Student: The target is CRISPR type III-B/RAMP module-associated protein Cmr5.

Target sequence: MNKKVNQQIPKALEAIKTSKMANDDNIVDKEFKGYIASMGASIIQSGLIATLAFYSNEQSQAKKRLNLLRAIMLLIDSTSDKELLNYVLSNTNNGTNKIEIDKFEKNISTSLVALKLALRTFKQKEL

Starting minibinder: SIRRQLDALLERTLELFEEARREDDPEEREAFRRNAEKFWSIYEGMLENGEVPEEARRRYRAAA

In silico complex, binder last:
Amino acid sequence: MNKKVNQQIPKALEAIKTSKMANDDNIVDKEFKGYIASMGASIIQSGLIATLAFYSNEQSQAKKRLNLLRAIMLLIDSTSDKELLNYVLSNTNNGTNKIEIDKFEKNISTSLVALKLALRTFKQKEL
Amino acid sequence: SIRRQLDALLERTLELFEEARREDDPEEREAFRRNAEKFWSIYEGMLENGEVPEEARRRYRAAA
């Protein structure tokens, strides 16, 4: 297990609650494991900015994906109130700064693994 | 890479406009169009100097 992932797990537990991935009874929809896996794959296949854009849309089914993005934002910079897509765009010259994009890809990938592991401590709700 | 992301954003923009044309619910149709326009805006922002390839502009105009 990566040391960076282990250091993030306590923060990931808090992020799951704060982002509303977990409800007030600390129950999490089973869909989030799938959303985490799909986001990881999409970053590899389509790239970071495109993936964040896909997850940021306001479709009727998108609210749970927005909760996941909020949890990641809390792990990346808990002091920012920006949406993750906008945060990354503003810090990467609209996605054109390759060095900064690569840094965000690594950090967000670490956050996704930490969230996946932290989710295991929550009760899972059947769809 | 930036090229991979530009291709994905353009393709998704066009797909969302197509979804809008097939959607019977006016509210959902407008949501598809708003998302398509958002993806297009991000696509434009990632291009050098905002210079949109003419083929991409034609496809956008035809789809919108």

All structures and binding effects here come from computation, not experiment.

The first candidate is L9I, in the binder's first helix, where Leu9 rests on the target's Ala50. How does it fare?

Tutor: It underperforms the starting design in silico, so Leu9 stays. Ile9 still touches Ala50, so the contacts don't explain the loss; branching nearer the backbone may fit less well.

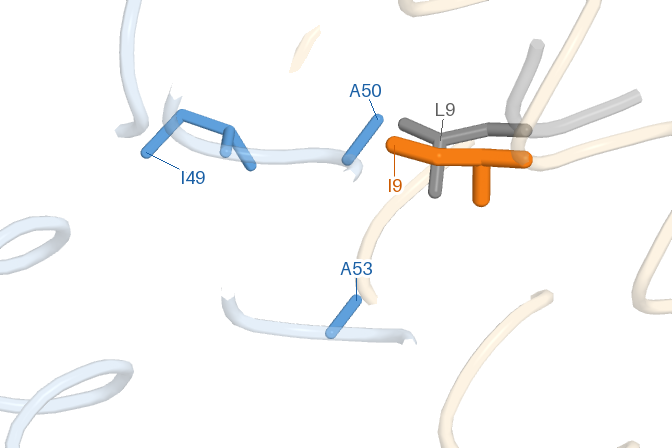
L9I near target Ile49, Ala50 and Ala53, with the old side chain gray, the new one orange and target residues blue. Throughout, dashed lines are the polar contacts of just the one model drawn; the description keeps to bonds found in a majority of the models.

Student: In the second helix, Ile42 only grazes the target's Ile49, Ala53 and Leu85. What about I42M?

Tutor: It is predicted to weaken binding greatly. No reliable binding mode emerges, leaving no new contacts to interpret.

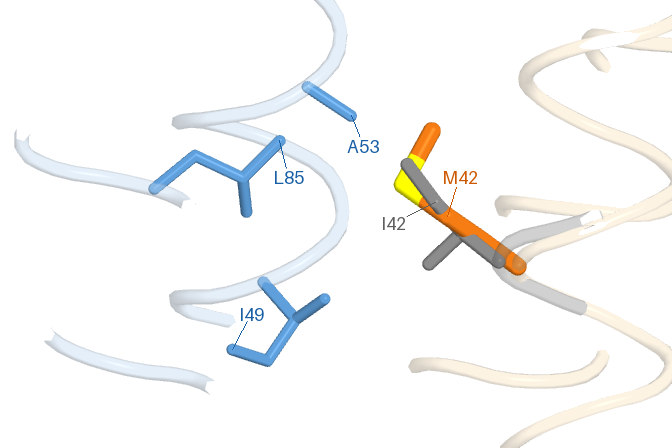
I42M beside target Ile49, Ala53 and Leu85.

Student: Next come Q5N and F39E together. Gln5 lies against target Gly47 and Ile49 and hydrogen-bonds to the backbone of Ile49 and Ala50. The binder's Phe39 covers target Ala53 and Phe54.

Tutor: The pair is expected to enhance affinity, giving the best design so far. Asn5 keeps those contacts, adding a hydrogen bond to target Leu48's backbone and a backbone-to-backbone one with Ser46. Glu39 touches target Ala53 and hydrogen-bonds to Asn57, while binder Arg4 loses its bond to target Gln45's backbone. The added hydrogen bonds probably help, but neither mutation can take sole credit.

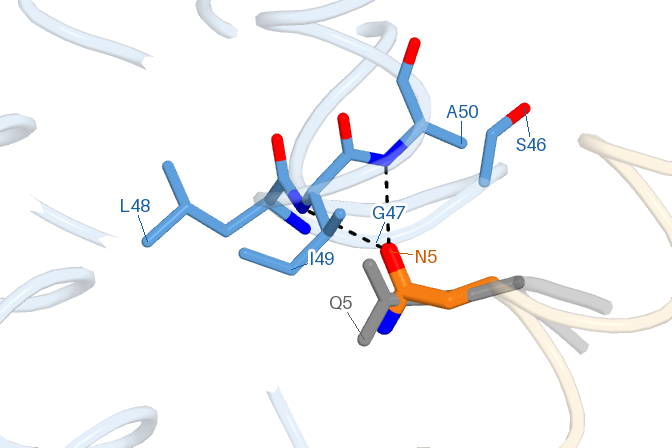
Q5N with target residues Ser46 through Ala50.

Student: Arg4, in the first helix, now hydrogen-bonds to the backbone of target Ile44. What does R4Y do?

Tutor: That candidate falls far short in silico and cannot be placed reliably on the target. Tyrosine presumably cannot reproduce arginine's flexible reach to the backbone.

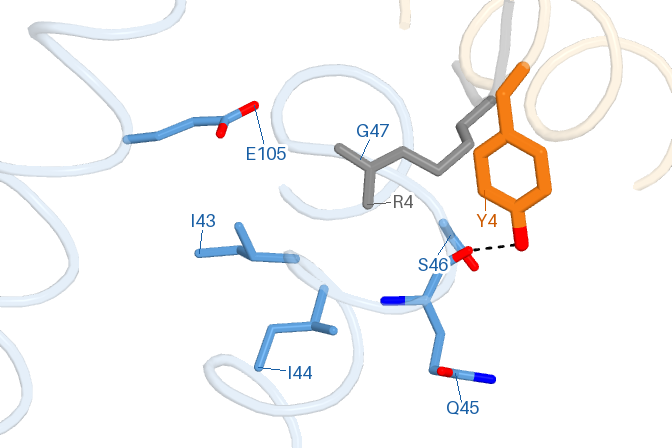
R4Y near target Ile43 through Gly47 and Glu105.

Student: And N35W? In the second helix, Asn35 touches target Asn57 and hydrogen-bonds to Glu58's backbone.

Tutor: It is expected to reduce affinity sharply. The binder docks differently, with Trp35 against target Ile36, Ala37, Gly40, Ala41, Leu112 and Val113. The bulky ring probably doesn't suit the original polar site.

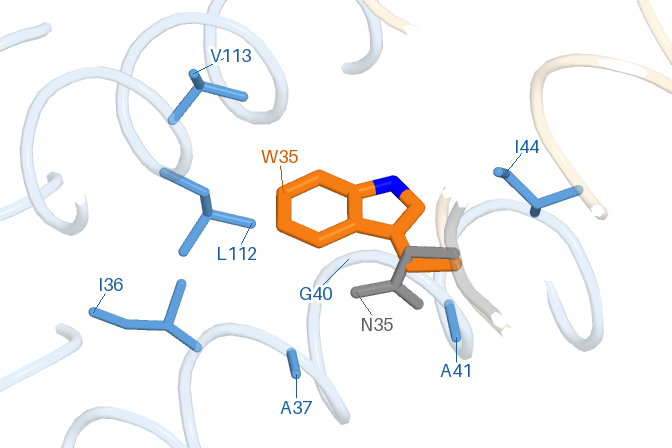
N35W near target Ile36, Ala37, Leu112 and Val113, with the old binder laid onto the new pose.

Student: Glu28, in the same helix, just brushes target Gln59 and Ser60. Does E28R matter?

Tutor: It outperforms the best design so far in silico and is carried forward. Arg28 makes no lasting target contact, though binder Ile2 now touches target Ile101. The charge reversal may act indirectly; the contacts give no clear explanation.

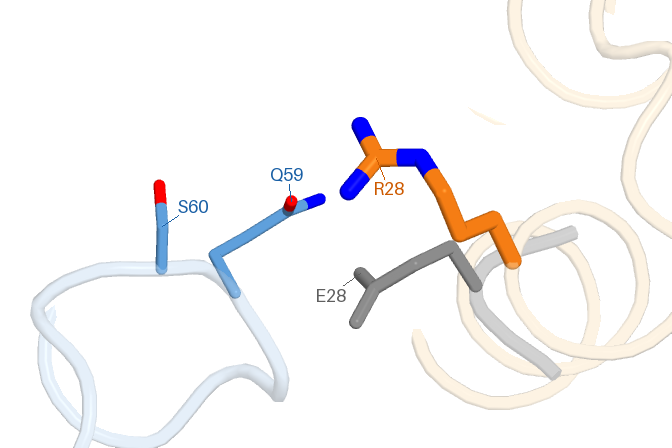
E28R beside target Gln59 and Ser60.

Student: What about F32A with N35S? Phe32 skims target Gln59, while binder Asn35 touches target Asn57 and Glu58, bonding to the latter's backbone.

Tutor: Together they are predicted to weaken binding severely, and the binder's position becomes uncertain. Shrinking both side chains may loosen its hold on this target loop, but their effects can't be separated.

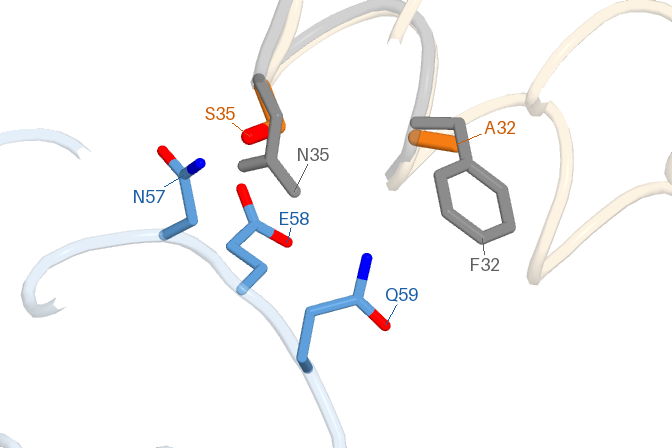
N35S and F32A laid onto the earlier pose, near target Asn57, Glu58 and Gln59.

Student: Asn5 sits along the target's Ser46 to Ala50 stretch, bonding to its backbone. How does N5Y compare?

Tutor: It underperforms by a wide margin in silico, with no dependable pose. A large aromatic ring probably cannot fit where the small amide makes its hydrogen bonds.

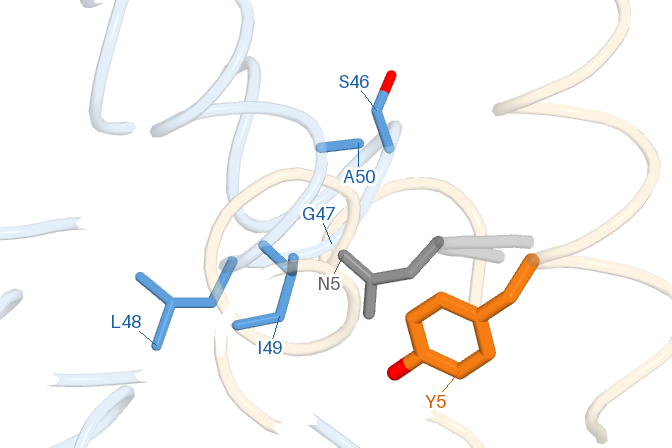
N5Y laid onto the earlier pose, with target Ser46 through Ala50.

Student: Then R4I, where Arg4 bonds to target Ile44's backbone and leans on Ser46?

Tutor: Predicted binding is much weaker, and no convincing complex forms. Isoleucine's side chain cannot donate a hydrogen bond. Taken with tyrosine, this suggests the position needs a long, flexible donor.

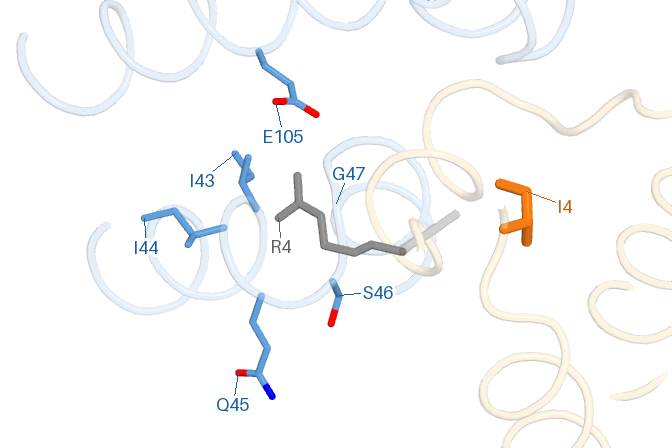
R4I laid onto the earlier pose, near target Ile43 through Gly47 and Glu105.

Student: Further along the first helix, Arg12 touches target Ala50 and Phe54 and hydrogen-bonds to Ala50's backbone. What happens with R12Q?

Tutor: This mutation is predicted to strengthen binding, so it joins the best design so far. Gln12 keeps the hydrogen bond but gives up the packing, and binder Ile2 leaves target Ile101. Perhaps a shorter, neutral side chain makes the same bond at less cost in lost flexibility.

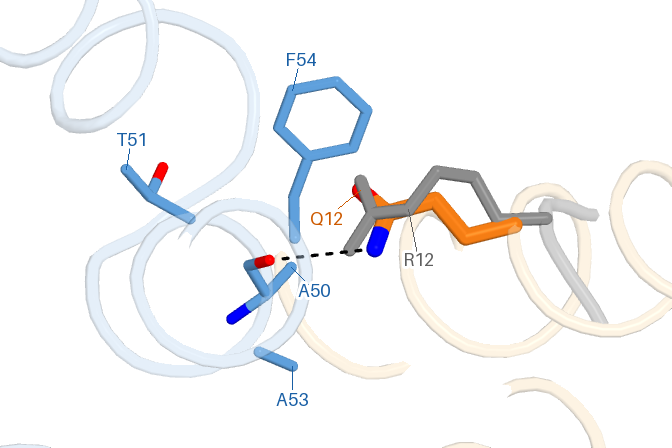
R12Q beside target Ala50, Thr51, Ala53 and Phe54.

Student: Leu9 still rests on target Ala50. What if it shrinks, as in L9A?

Tutor: Expected affinity drops steeply, and the binder has no well-defined placement. Alanine is probably too short to supply leucine's hydrophobic contact.

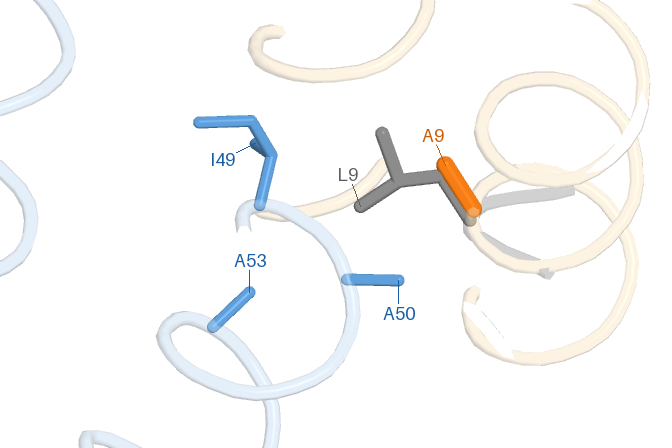
L9A laid onto the earlier pose, near target Ile49, Ala50 and Ala53.

Student: And L9F, putting a larger side chain over that same Ala50?

Tutor: It also underperforms heavily in silico, again without a trustworthy pose. Since smaller, larger and differently branched replacements all lose, leucine's particular shape seems to matter.

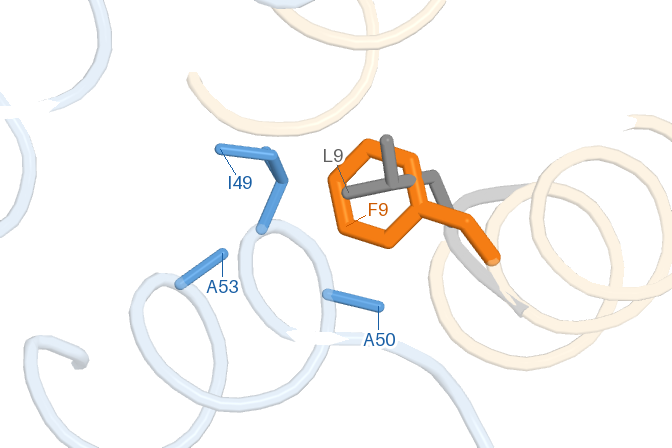
L9F laid onto the earlier pose, near target Ile49, Ala50 and Ala53.

Student: In the second helix, Glu39 touches target Ala53 and hydrogen-bonds to Asn57. How does E39I fare?

Tutor: It is expected to reduce affinity. Ile39 hardly reaches Ala53 and cannot make that bond. Binder Gln12 gains contact with target Phe54, but the binder loses Arg34's salt bridge and Asn35's hydrogen bond to target Glu58, plus Ile42's contact with target Leu85. Glutamate's bond may help seat the whole helix.

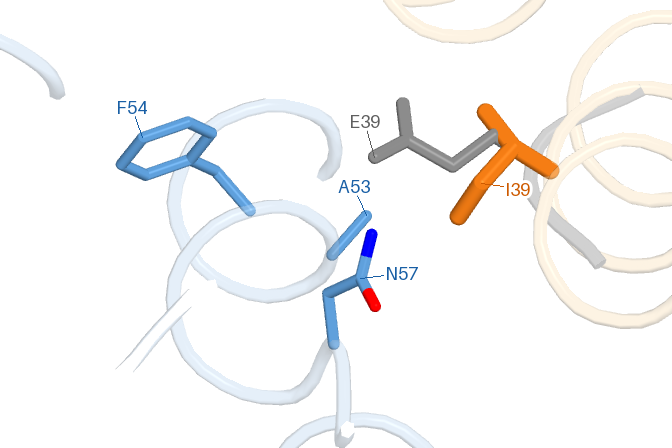
E39I beside target Ala53, Phe54 and Asn57.

Student: The next candidate combines N5Q and Q12R. Asn5 bonds to the target backbone at Ser46, Leu48, Ile49 and Ala50, and binder Gln12 does so at Ala50.

Tutor: The combination is predicted to weaken binding drastically, leaving the docking unresolved. Arg12 undoes an earlier gain, and Gln5 may be too long, but this candidate alone cannot apportion the loss.

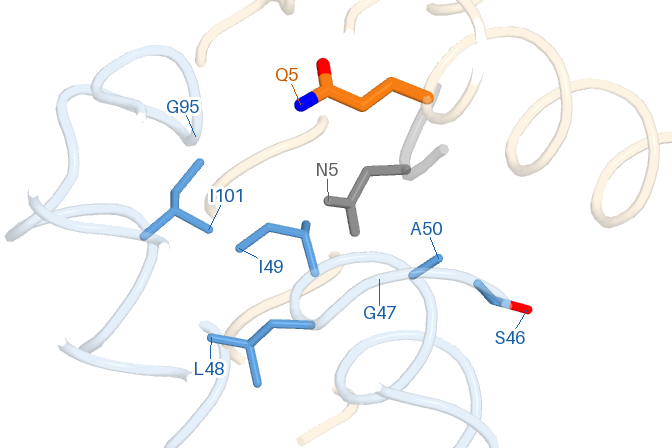
N5Q laid onto the earlier pose, near target Ser46 through Ala50, Gly95 and Ile101.

Student: Ile42 now nestles against target Leu85 and Leu89. What does I42M do in this setting?

Tutor: In silico, it greatly underperforms the best design so far. Met42 touches target Ala53 and Leu85 but not Leu89. Binder Ala31 gains contact with target Gln59, while binder Asn35 loses its bond to target Glu58. Methionine loses in both settings, suggesting that compact isoleucine seats this helix better.

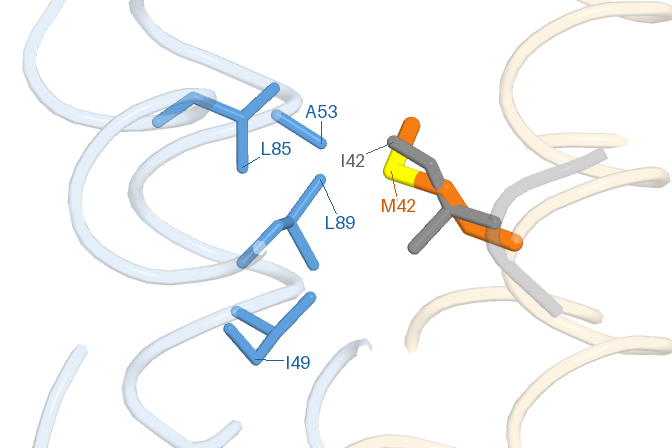
I42M among target Ile49, Ala53, Leu85 and Leu89.

Student: What about N5Q alone, lengthening the amide that bonds along the target's Leu48 to Ala50 backbone?

Tutor: A large reduction in affinity is expected. The binder adopts another pose, with Gln5 against the target's Ile9. This isolates the value of Asn5 in the current design: an extra methylene probably spoils the hydrogen-bond geometry, even though the starting design accommodates glutamine at the original site.

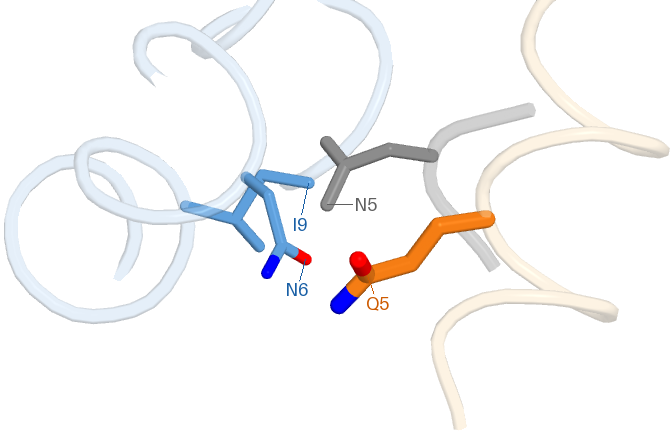
N5Q near target Asn6 and Ile9, with the old binder laid onto the new pose.

Student: And Q12M, where Gln12 hydrogen-bonds to target Ala50's backbone?

Tutor: It is predicted to weaken binding substantially. Met12 lies against target Ala50, Ala53 and Phe54 but lacks the hydrogen bond. Binder Asn35 and Ile42 also lose their respective bond to target Glu58 and contact with Leu85. Added packing apparently cannot replace the bond that both glutamine and arginine provide.

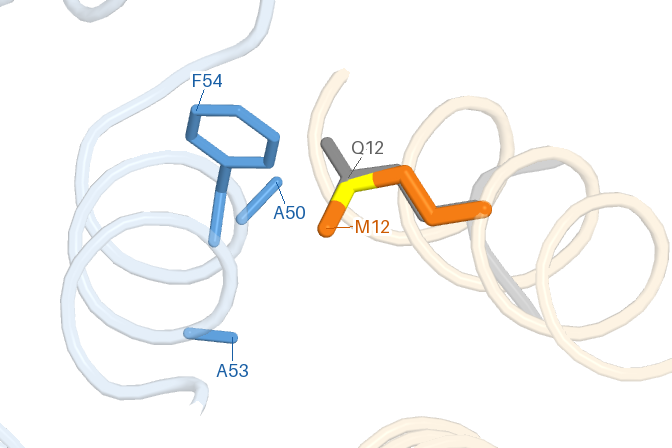
Q12M beside target Ala50, Ala53 and Phe54.

Student: Which design is best overall?

Tutor: The one carrying Q5N, R12Q, E28R and F39E. It far outperforms the starting design in silico, and its interface is predicted with confidence.

Final sequence: SIRRNLDALLEQTLELFEEARREDDPERREAFRRNAEKEWSIYEGMLENGEVPEEARRRYRAAA

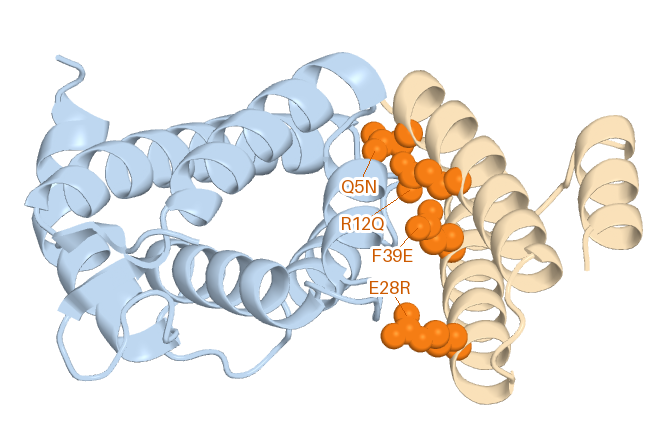
The final complex, with the target pale blue, the binder pale orange and side chains that differ from the start as orange spheres.

Student: So what does this target want from a binder?

Tutor: The predictions favor hydrogen bonds to its exposed backbone, from side chains of matching length. In the binder's first helix, that means long Arg4 reaching target Ile44, short Asn5 along target Ser46 to Ala50, and neutral Gln12 at target Ala50. In the second, they favor polar Asn35 and Glu39 facing target Asn57 and Glu58.

For hydrophobic contacts, shape appears decisive: binder Leu9 on target Ala50, and binder Ile42 on target Leu85 and Leu89. The binder's Ile2, Ala8, Phe32, Arg34 and Met46 also make contact, though none is tested alone, and arginine is preferred to glutamate at position 28 for unclear reasons.

The predictions argue against aromatic bulk at binder positions 4, 5, 9 and 35, against lengthening Asn5 or Ile42, against reshaping Leu9, and against trading a hydrogen bond for hydrophobic surface at positions 4, 12 or 39.